A helical tryptophan, flanked by small aliphatic residues, was the most distinctive feature of the site examined on this PucR family transcriptional regulator from Actinomycetes. Neighbouring strands and loops completed a largely nonpolar surface.

Target sequence, possibly a single domain: MTKDIIALTGKMPDAWSVVAGLLAGGPELRLRTAGEGAVLQLCDEGGRPLVSVESPVLVQVPGETVRLLGPEAATDGDGPVWWVEARASTAVPEAERLAGAFAGRLAGMLGGTVWPPGAGESVSV

Starting nanobody (VHH): QLQLVESGGGLVQAGGSMRLSCAASRNADILSVGWHRQAPGKQRELVAKIMFGLIDYADSVKGRFTISRDNTKNTVYLQMNSLKVEDTAVYYCAALDLDDIEIYWGQGTQVTVSS

The predicted pose of the binder on its target:
């Protein structure tokens, strides 16, 4: 079972922003691909998947994020946004925090917001 | 540690086609792989990349070039159609390897488009 957290970014996610955003959660964390390169997994030291990040999707229809996620997903302006979905394992208590922190970092770097509201507000030191 | 070897370059007439290949030395966990080019006296520029299942092209090559990946052969291709003289450059393959979070580059292959 997973918990979904979404970053809605103004700029297209680049590989470096995604990698840095995931690995900032701790030095023991590891990355690997799945789904023939369409999924990026953040794993613990033993290889247990914690967070899976889906390929970003460009949402071009005005108001579509509000239609899909509700009014808290409103974005600035009518322009297209990048939908970056992170799925956190519910079997590992830390996974939701890691996914939220990733989404928050990505929104900060690329301009945007995190859904659900508050999910991206992890402590940043 | 990761080695990338380009092949397929050479001389071609304007309007022609050419296919470049980039073979990886092992089955690596690669998040981003693509092609850059550098013409004499110019800065290296992105041509095409596959990142996270997304494909991105430079505006100058859209509709003419196609990047693809064959994971069973650890190989990335650049199909170049409707070639122009301004496509003349050394073409480099590059990949971001997740095993060590490093970008690796090939040695480059020359593409020369004659009018």
């Amino acid at each position: 079972m997973t918990k979904d957290i979404i970053a809605l970014t103004g700029k297209m996610p680049d590989a470096w922003s995604v990698v840095a955003g995931l690995l900032a959660g701790g030095p023991e964390l590891r990355l690997r691909t799945a789904g023939e390169g369409a999924v990026l997994q953040l794993c613990d030291e033993g290889g247990r998947p914690l967070v899976s990040v889906e390929s970003p999707v460009l949402v071009q229809v005005p108001g579509e994020t509000v239609r899909l996620l509700g009014p808290e997903a409103a974005t600035d302006g009518d322009g297209p946004v990048w939908w970056v979905e992170a799925r956190a394992s519910t079997a590992v208590p830390e996974a939701e925090r890691l996914a939220g922190a990733f989404a928050g970092r990505l929104a900060g770097m690329l301009g945007g917001t995190v859904w659900p509201p508050g999910a991206g507000e992890s402590v940043s030191v | 540690q990761l080695q990338l070897v380009e092949s397929g370059g050479g001389l071609v007439q304007a309007g022609g086609s050419m296919r470049l290949s980039c073979a990886a030395s092992r089955n690596a966990d690669i998040l981003s792989v693509g092609w850059h080019r550098q013409a004499p006296g110019k800065q290296r520029e992105l041509v095409a990349k596959i990142m996270f299942g997304l494909i991105d092209y430079a505006d100058s090559v859209k509709g003419r070039f196609t990047i693809s990946r064959d994971n069973t052969k650890n190989t990335v291709y650049l199909q170049m159609n409707s070639l122009k003289v301004e496509d003349t450059a050394v073409y480099y393959c590059a990949a971001l390897d997740l095993d060590d979070i490093e970008i690796y580059w090939g040695q480059g292959t020359q593409v020369t488009v004659s009018s």

All structures and binding effects described here were computed, not measured. Numbering runs sequentially along each chain rather than by an antibody scheme, and residues are the binder's unless marked as the target's.

In the starting design, the first baseline, CDR1 used D29 to hydrogen-bond with target T33 and L31 to cover target A15 and L40. CDR2 laid M51, F52 and L54 across the strands and loops. In CDR3, L96 and I101 met the tryptophan, target W16, while L98 rested on target L31 and R32.

## Mutant 1: G53R

The G53R substitution was predicted to enhance affinity greatly. The CDR2 glycine had only grazed target G37 and S55, whereas arginine lay against target A38 and S55. The backbone hydrogen bond to that serine passed from F52 to R53, and L54 reached target W82. A side chain here probably filled space and steadied a flexible loop. This mutant became the baseline.

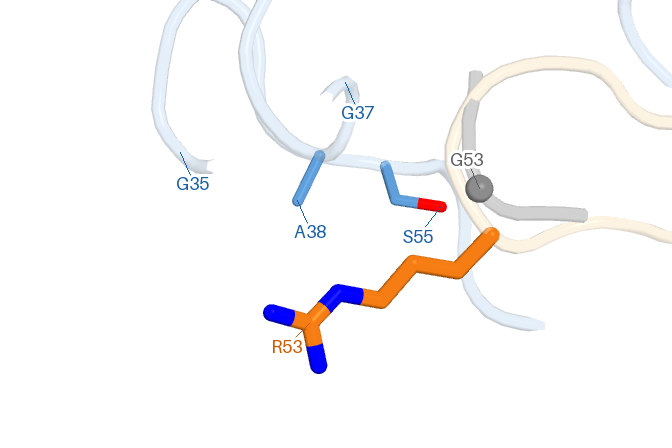
G53R beside target G35, G37, A38 and S55, with the old side chain gray, the new one orange and target residues blue. Dashes in these pictures mark polar contacts in a single prediction; the description keeps to bonds found in a majority of the models.

## Mutant 2: D56T+I103E

The computed change for D56T+I103E was an increase in binding. In CDR2, T56 brushed target M12, where aspartate had made no lasting contact. In CDR3, E103 kept little of isoleucine's contact with target W16, and F52, R53 and L54 each lost some packing. The contacts did not explain the gain, but both substitutions were carried forward.

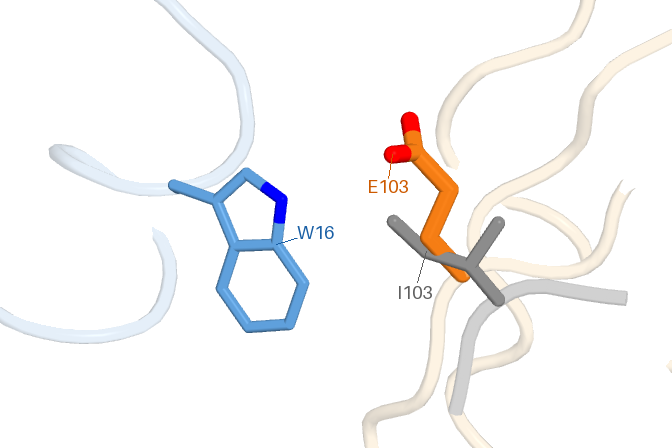
I103E beside target W16.

## Mutant 3: F52L+T56V+I101W

In the F52L+T56V+I101W mutant, the modelled interaction was greatly weakened. The nanobody docked differently: L52 left the patch around target V39 and L40 for target D4 and E85, V56 met target V57, and W101 abandoned the helix for a surface including target Q41 and P49. Tryptophan may have been too bulky for isoleucine's place, though no substitution was isolated. The baseline stood.

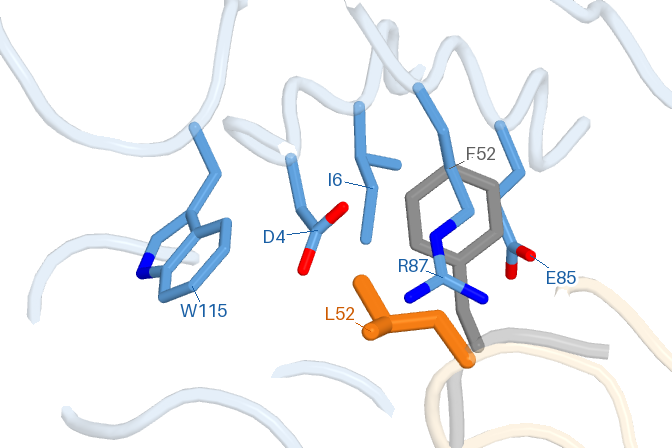
F52L near target D4, I6, E85, R87 and W115, with the old binder laid onto the new pose.

## Mutant 4: M51F+F52L+R53A

When the binder took on M51F+F52L+R53A, predicted binding improved. F51 kept methionine's contacts with target D14, A15 and P56 and added target V18, which F52 had previously covered. The smaller L52 sat on target A38, V39, L40 and S55. A53 still touched target A38, exchanging arginine's hydrogen bond, by then to the target G35 backbone, for a backbone bond to target S55.

Moving the aromatic ring one position along may have let the loop fit this nonpolar surface better, even though D29 slipped off target R32 and I101 off target V19. The credit could not be divided, and all three substitutions entered the baseline.

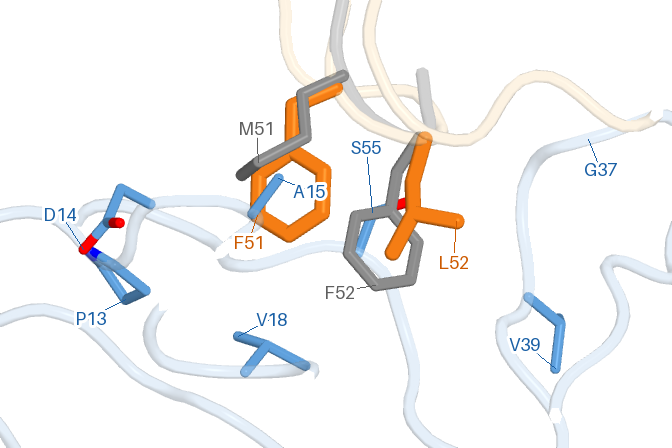
M51F and F52L among target P13, D14, A15, V18, G37, V39 and S55.

## Mutant 5: D29N+L54Q

D29N+L54Q appeared to impair binding in the model. N29 remained hydrogen-bonded to target T33 and added a bond to the target L31 backbone. Q54 kept target W82 and made a backbone bond to target S55, but let go of target M12 and P56, while T56 also lost the methionine. The new hydrogen bonds seemingly did not repay the lost charge or nonpolar contact. Neither substitution was kept.

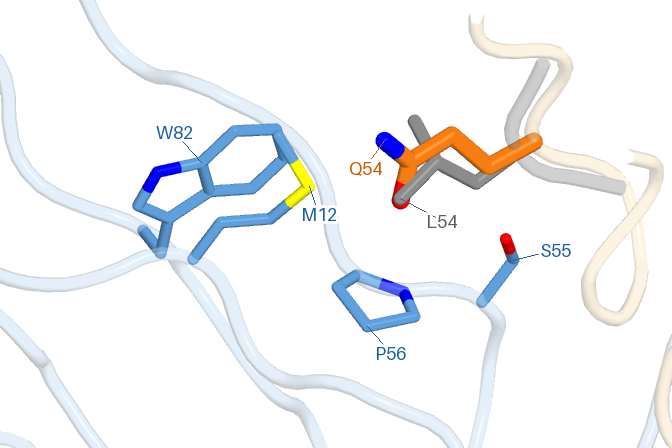
L54Q beside target M12, S55, P56 and W82.

## Mutant 6: L31S+L96W

L31S+L96W was expected to weaken binding severely. No reliable binding geometry emerged, so the new contacts were unknown. Serine may have left target A15 and L40 uncovered, or tryptophan may have crowded target W16 where leucine had fitted. The pair was set aside.

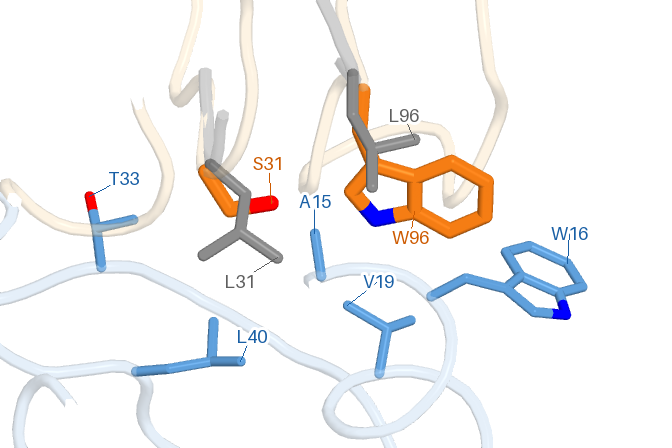
L31S and L96W with target A15, W16, V19, T33 and L40.

## Mutant 7: D29N+E102P

The D29N+E102P substitutions sharply reduced predicted affinity. The nanobody adopted another pose, in which N29 had left target T33 and bonded through its backbone to target S55. Position 102 had no stable target contact before or after, so any effect of proline was probably indirect, perhaps through restricting the CDR3 backbone. The baseline was retained.

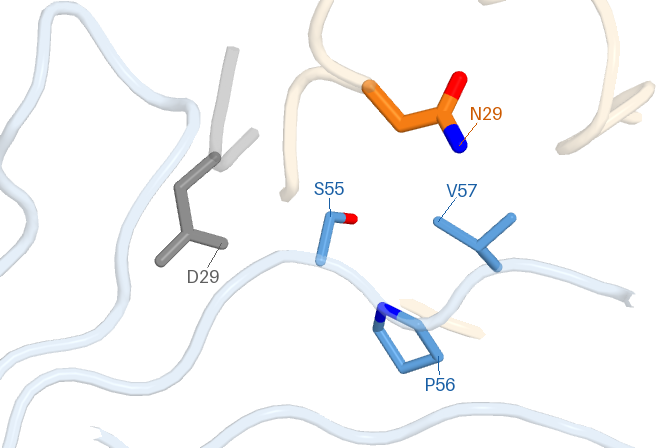
D29N near target S55, P56 and V57, with the old binder laid onto the new pose.

## Mutant 8: F51L

For F51L, the calculation returned essentially no change in binding. Leucine held on to target D14 and A15 but fell short of target V18 and P56, suggesting that the ring's extra reach was dispensable in this setting. The baseline kept F51.

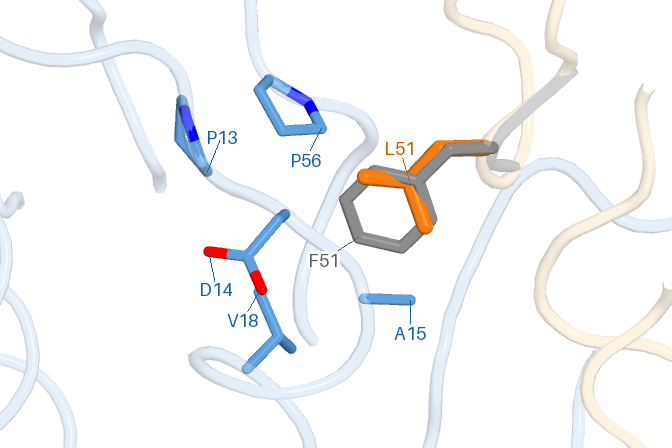
F51L beside target P13, D14, A15, V18 and P56.

## Mutant 9: L31Y+L54F

With L31Y+L54F, the predicted interaction was much weaker. Y31 retained target A15 and L40, extended to target V19 and T33, and hydrogen-bonded to the target A15 backbone. F54 stayed on target M12 and W82 but lost target P56, and T56 came off the methionine. These modest losses hardly explained so large a drop; one or both rings may have strained the fit. Both leucines stayed.

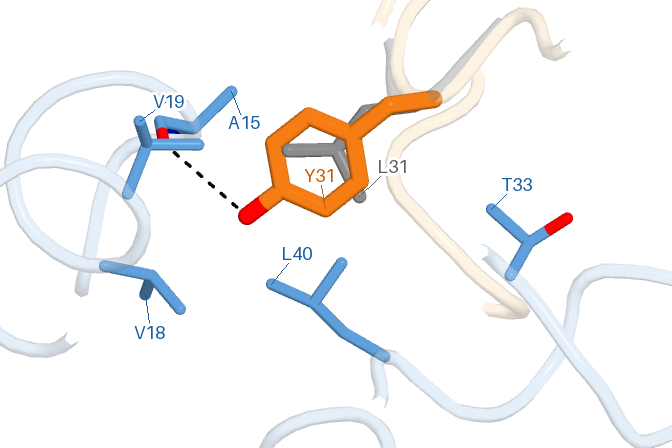
L31Y among target A15, V18, V19, T33 and L40.

## Mutant 10: A53F+L54Y

Giving the binder A53F+L54Y resulted in a computed loss of binding. F53 preserved alanine's contacts and added target G37. Y54 kept target W82 and gained a backbone bond to target S55, but gave up target M12 and P56, while L52 lost target A38. Adjacent aromatic rings may have crowded the loop, and neither was adopted.

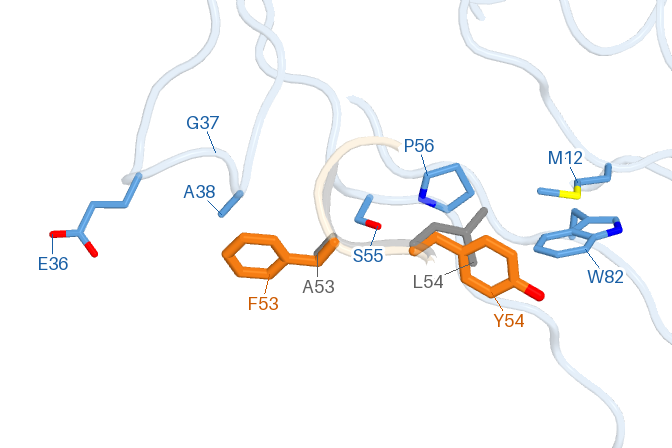
A53F and L54Y with target M12, E36, G37, A38, S55, P56 and W82.

## Mutant 11: L52Q

L52Q appeared to have little effect on modelled binding. Glutamine still lay against target A38 and S55, but traded leucine's contacts with target V39 and L40 for hydrogen bonds to the backbone of target A38 and V53. Accessible backbone groups on these strands probably let an amide compensate for lost packing. L52 remained in the baseline.

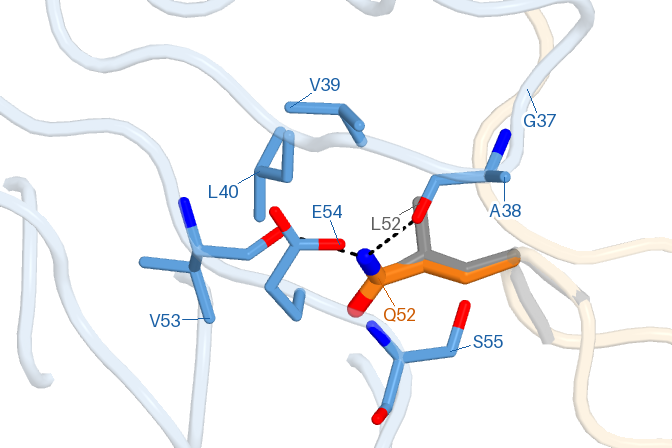
L52Q among target G37, A38, V39, L40, V53, E54 and S55.

## Mutant 12: F51L+L98N

The prediction was that F51L+L98N weakened binding. L51 again reached only target D14 and A15. N98 merely skimmed target L31 and R32, against which leucine had been seated, and L52 lost target V39. Because F51L alone had been neutral, L98N was the likelier cause, presumably because a short polar side chain covered this strand poorly. The baseline was unchanged.

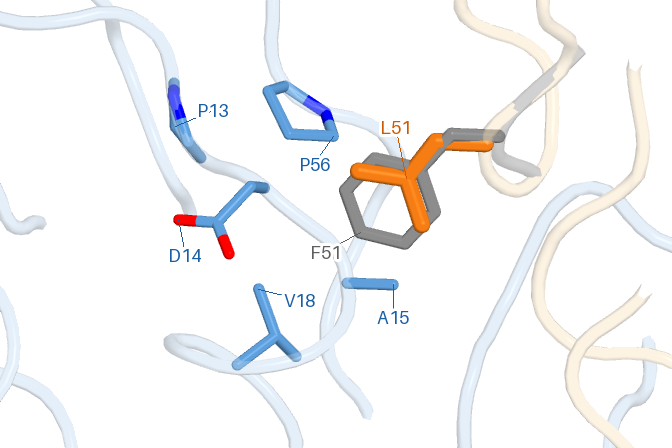
F51L with target P13, D14, A15, V18 and P56.

## Mutant 13: A28S+D29N+E102P

The A28S+D29N+E102P substitutions were predicted to reduce affinity greatly. The pose shifted, with N29 again exchanging target T33 for target S55. S28 gained a glancing contact with target A38, and position 102 still had no steady partner. R26 formed a salt bridge with target E36 and F51 reached target V19, but L31 lost target A15 and F51 lost target D14 and V18. The resemblance to mutant 7 pointed to the shared D29N+E102P pair, and nothing was carried forward.

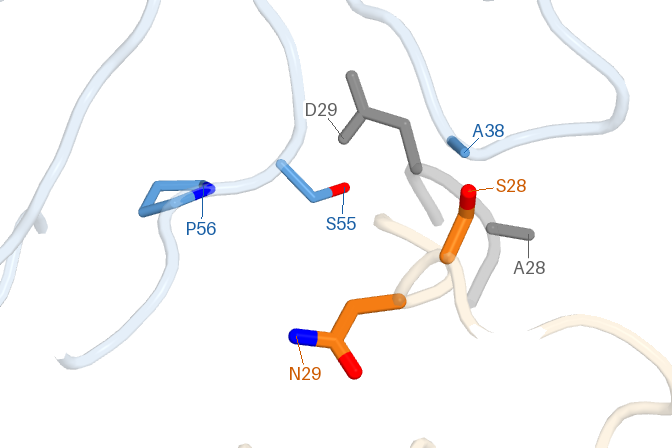
A28S and D29N near target A38, S55 and P56, with the old binder laid onto the new pose.

## Mutant 14: L54I+I101E

The computed effect of L54I+I101E was a decrease in binding. I54 touched target P56 but no longer target M12 or W82, and F51, A53 and T56 also shed contacts. E101 moved from target W16 to target L23. A carboxylate probably suited that nonpolar helix poorly, although the branching of I54 could also have disturbed CDR2. The pair was dropped.

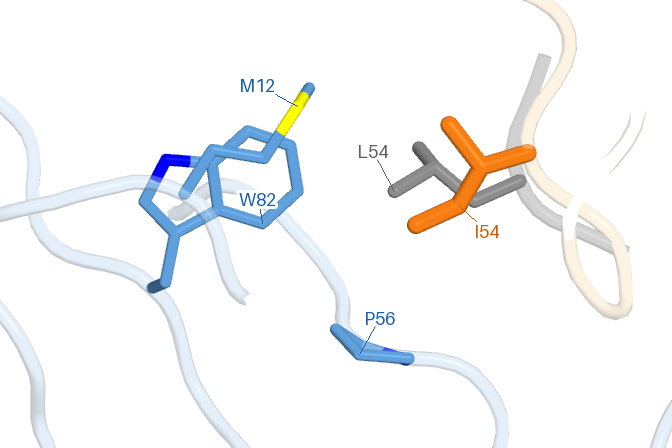
L54I beside target M12, P56 and W82.

## Mutant 15: L54N

In the L54N mutant, the modelled interaction was roughly preserved. Leucine's packing against target M12, P56 and W82 gave way to a hydrogen bond to the target P56 backbone, and T56 lost target M12. That bond may have offset the losses. Reduced packing at position 54 therefore could not, by itself, be assumed to explain the earlier declines. The baseline kept L54.

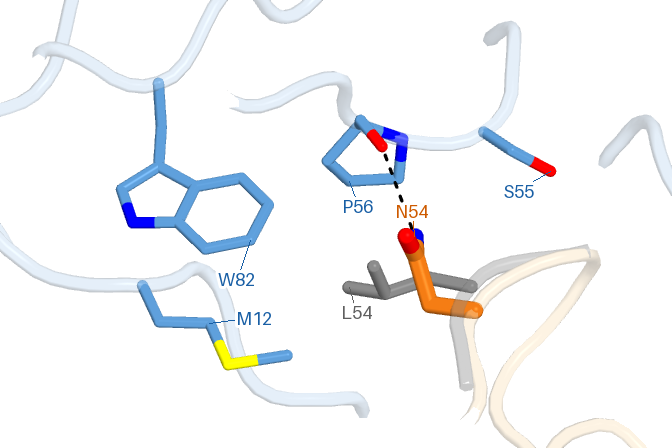
L54N beside target M12, S55, P56 and W82.

## Mutant 16: L52Y

Introducing L52Y led to a predicted loss of binding. Tyrosine kept leucine's partners, added target E54 and P56, and hydrogen-bonded to the target V53 backbone. However, F51 lost target P56, A53 lost target A38 and T56 lost target M12. The larger side chain seemed to gain its contacts at its neighbours' expense, and it was not retained.

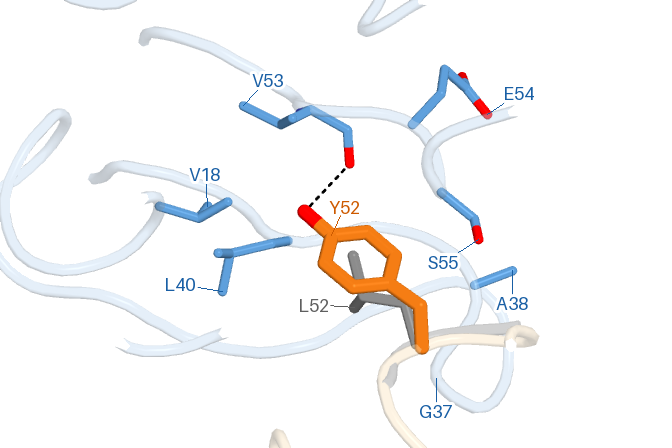
L52Y among target V18, G37, A38, L40, V53, E54 and S55.

## Mutant 17: D29N+F51M+L54G

D29N+F51M+L54G appeared to impair computed binding. N29 stayed bonded to target T33 and touched target R32, M51 lost target V18, and G54 only grazed target S55. New contacts from L96 to target A15 and from I101 to target V19 did not compensate. Glycine, offering neither leucine's bulk nor asparagine's amide, was a plausible but unisolated cause. The baseline stood.

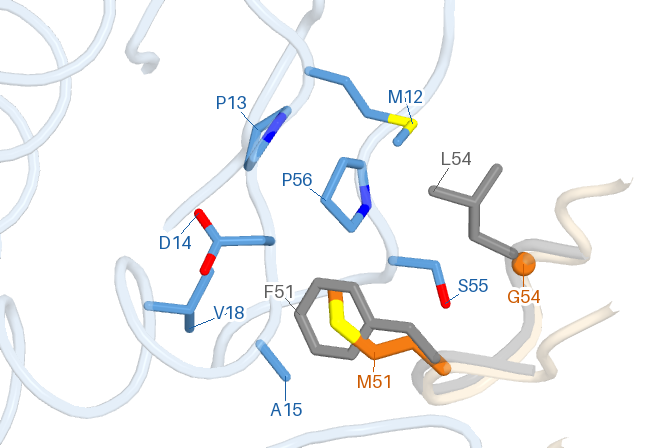
F51M and L54G with target M12, P13, D14, A15, V18, S55 and P56.

## The resulting design

Mutant 4 was the best overall and was predicted to bind far better than the start, from which it differed by M51F+F52L+G53A+D56T+I103E.

Final sequence: QLQLVESGGGLVQAGGSMRLSCAASRNADILSVGWHRQAPGKQRELVAKIFLALITYADSVKGRFTISRDNTKNTVYLQMNSLKVEDTAVYYCAALDLDDIEEYWGQGTQVTVSS

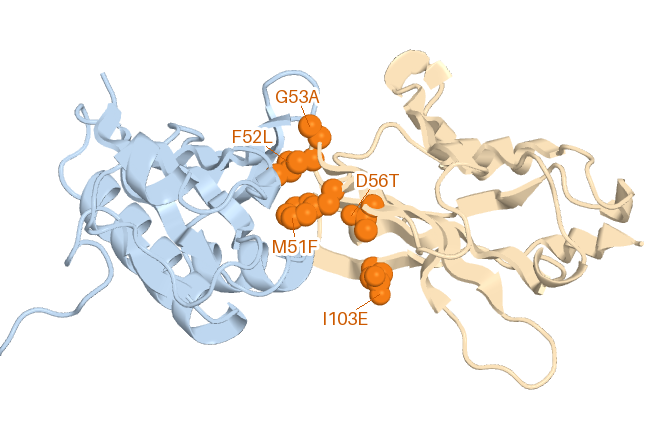
The whole final complex, with the target pale blue, the binder pale orange and side chains that differ from the start as orange spheres.

The predictions favored a mostly nonpolar interface spread across all three CDRs. Aliphatic side chains suited L31 on target A15 and L40, L96 and I101 on target W16, and L98 on target L31 and R32. Aspartate was preferred at position 29, bonded to target T33. Every mutant altering these positions was predicted to bind less well, though each also carried another substitution.

In CDR2, the clearest predicted gain came from replacing glycine at position 53, where arginine and later alanine touched target A38 and could bond through the backbone to target S55. Position 51 accepted phenylalanine or leucine over target D14 and A15. Positions 52 and 54 took either leucine or an amide that reached the target backbone, glutamine at 52 or asparagine at 54. T56 and E103 were favored as a pair.

The models disfavored tyrosine at 52 and combinations containing aromatics at 31, 53, 54, 96 or 101, polar residues at 31, 98 or 101, or D29N+E102P. Overall, they tended to favor side chains that fitted without displacing their neighbours over those that simply touched more of the target.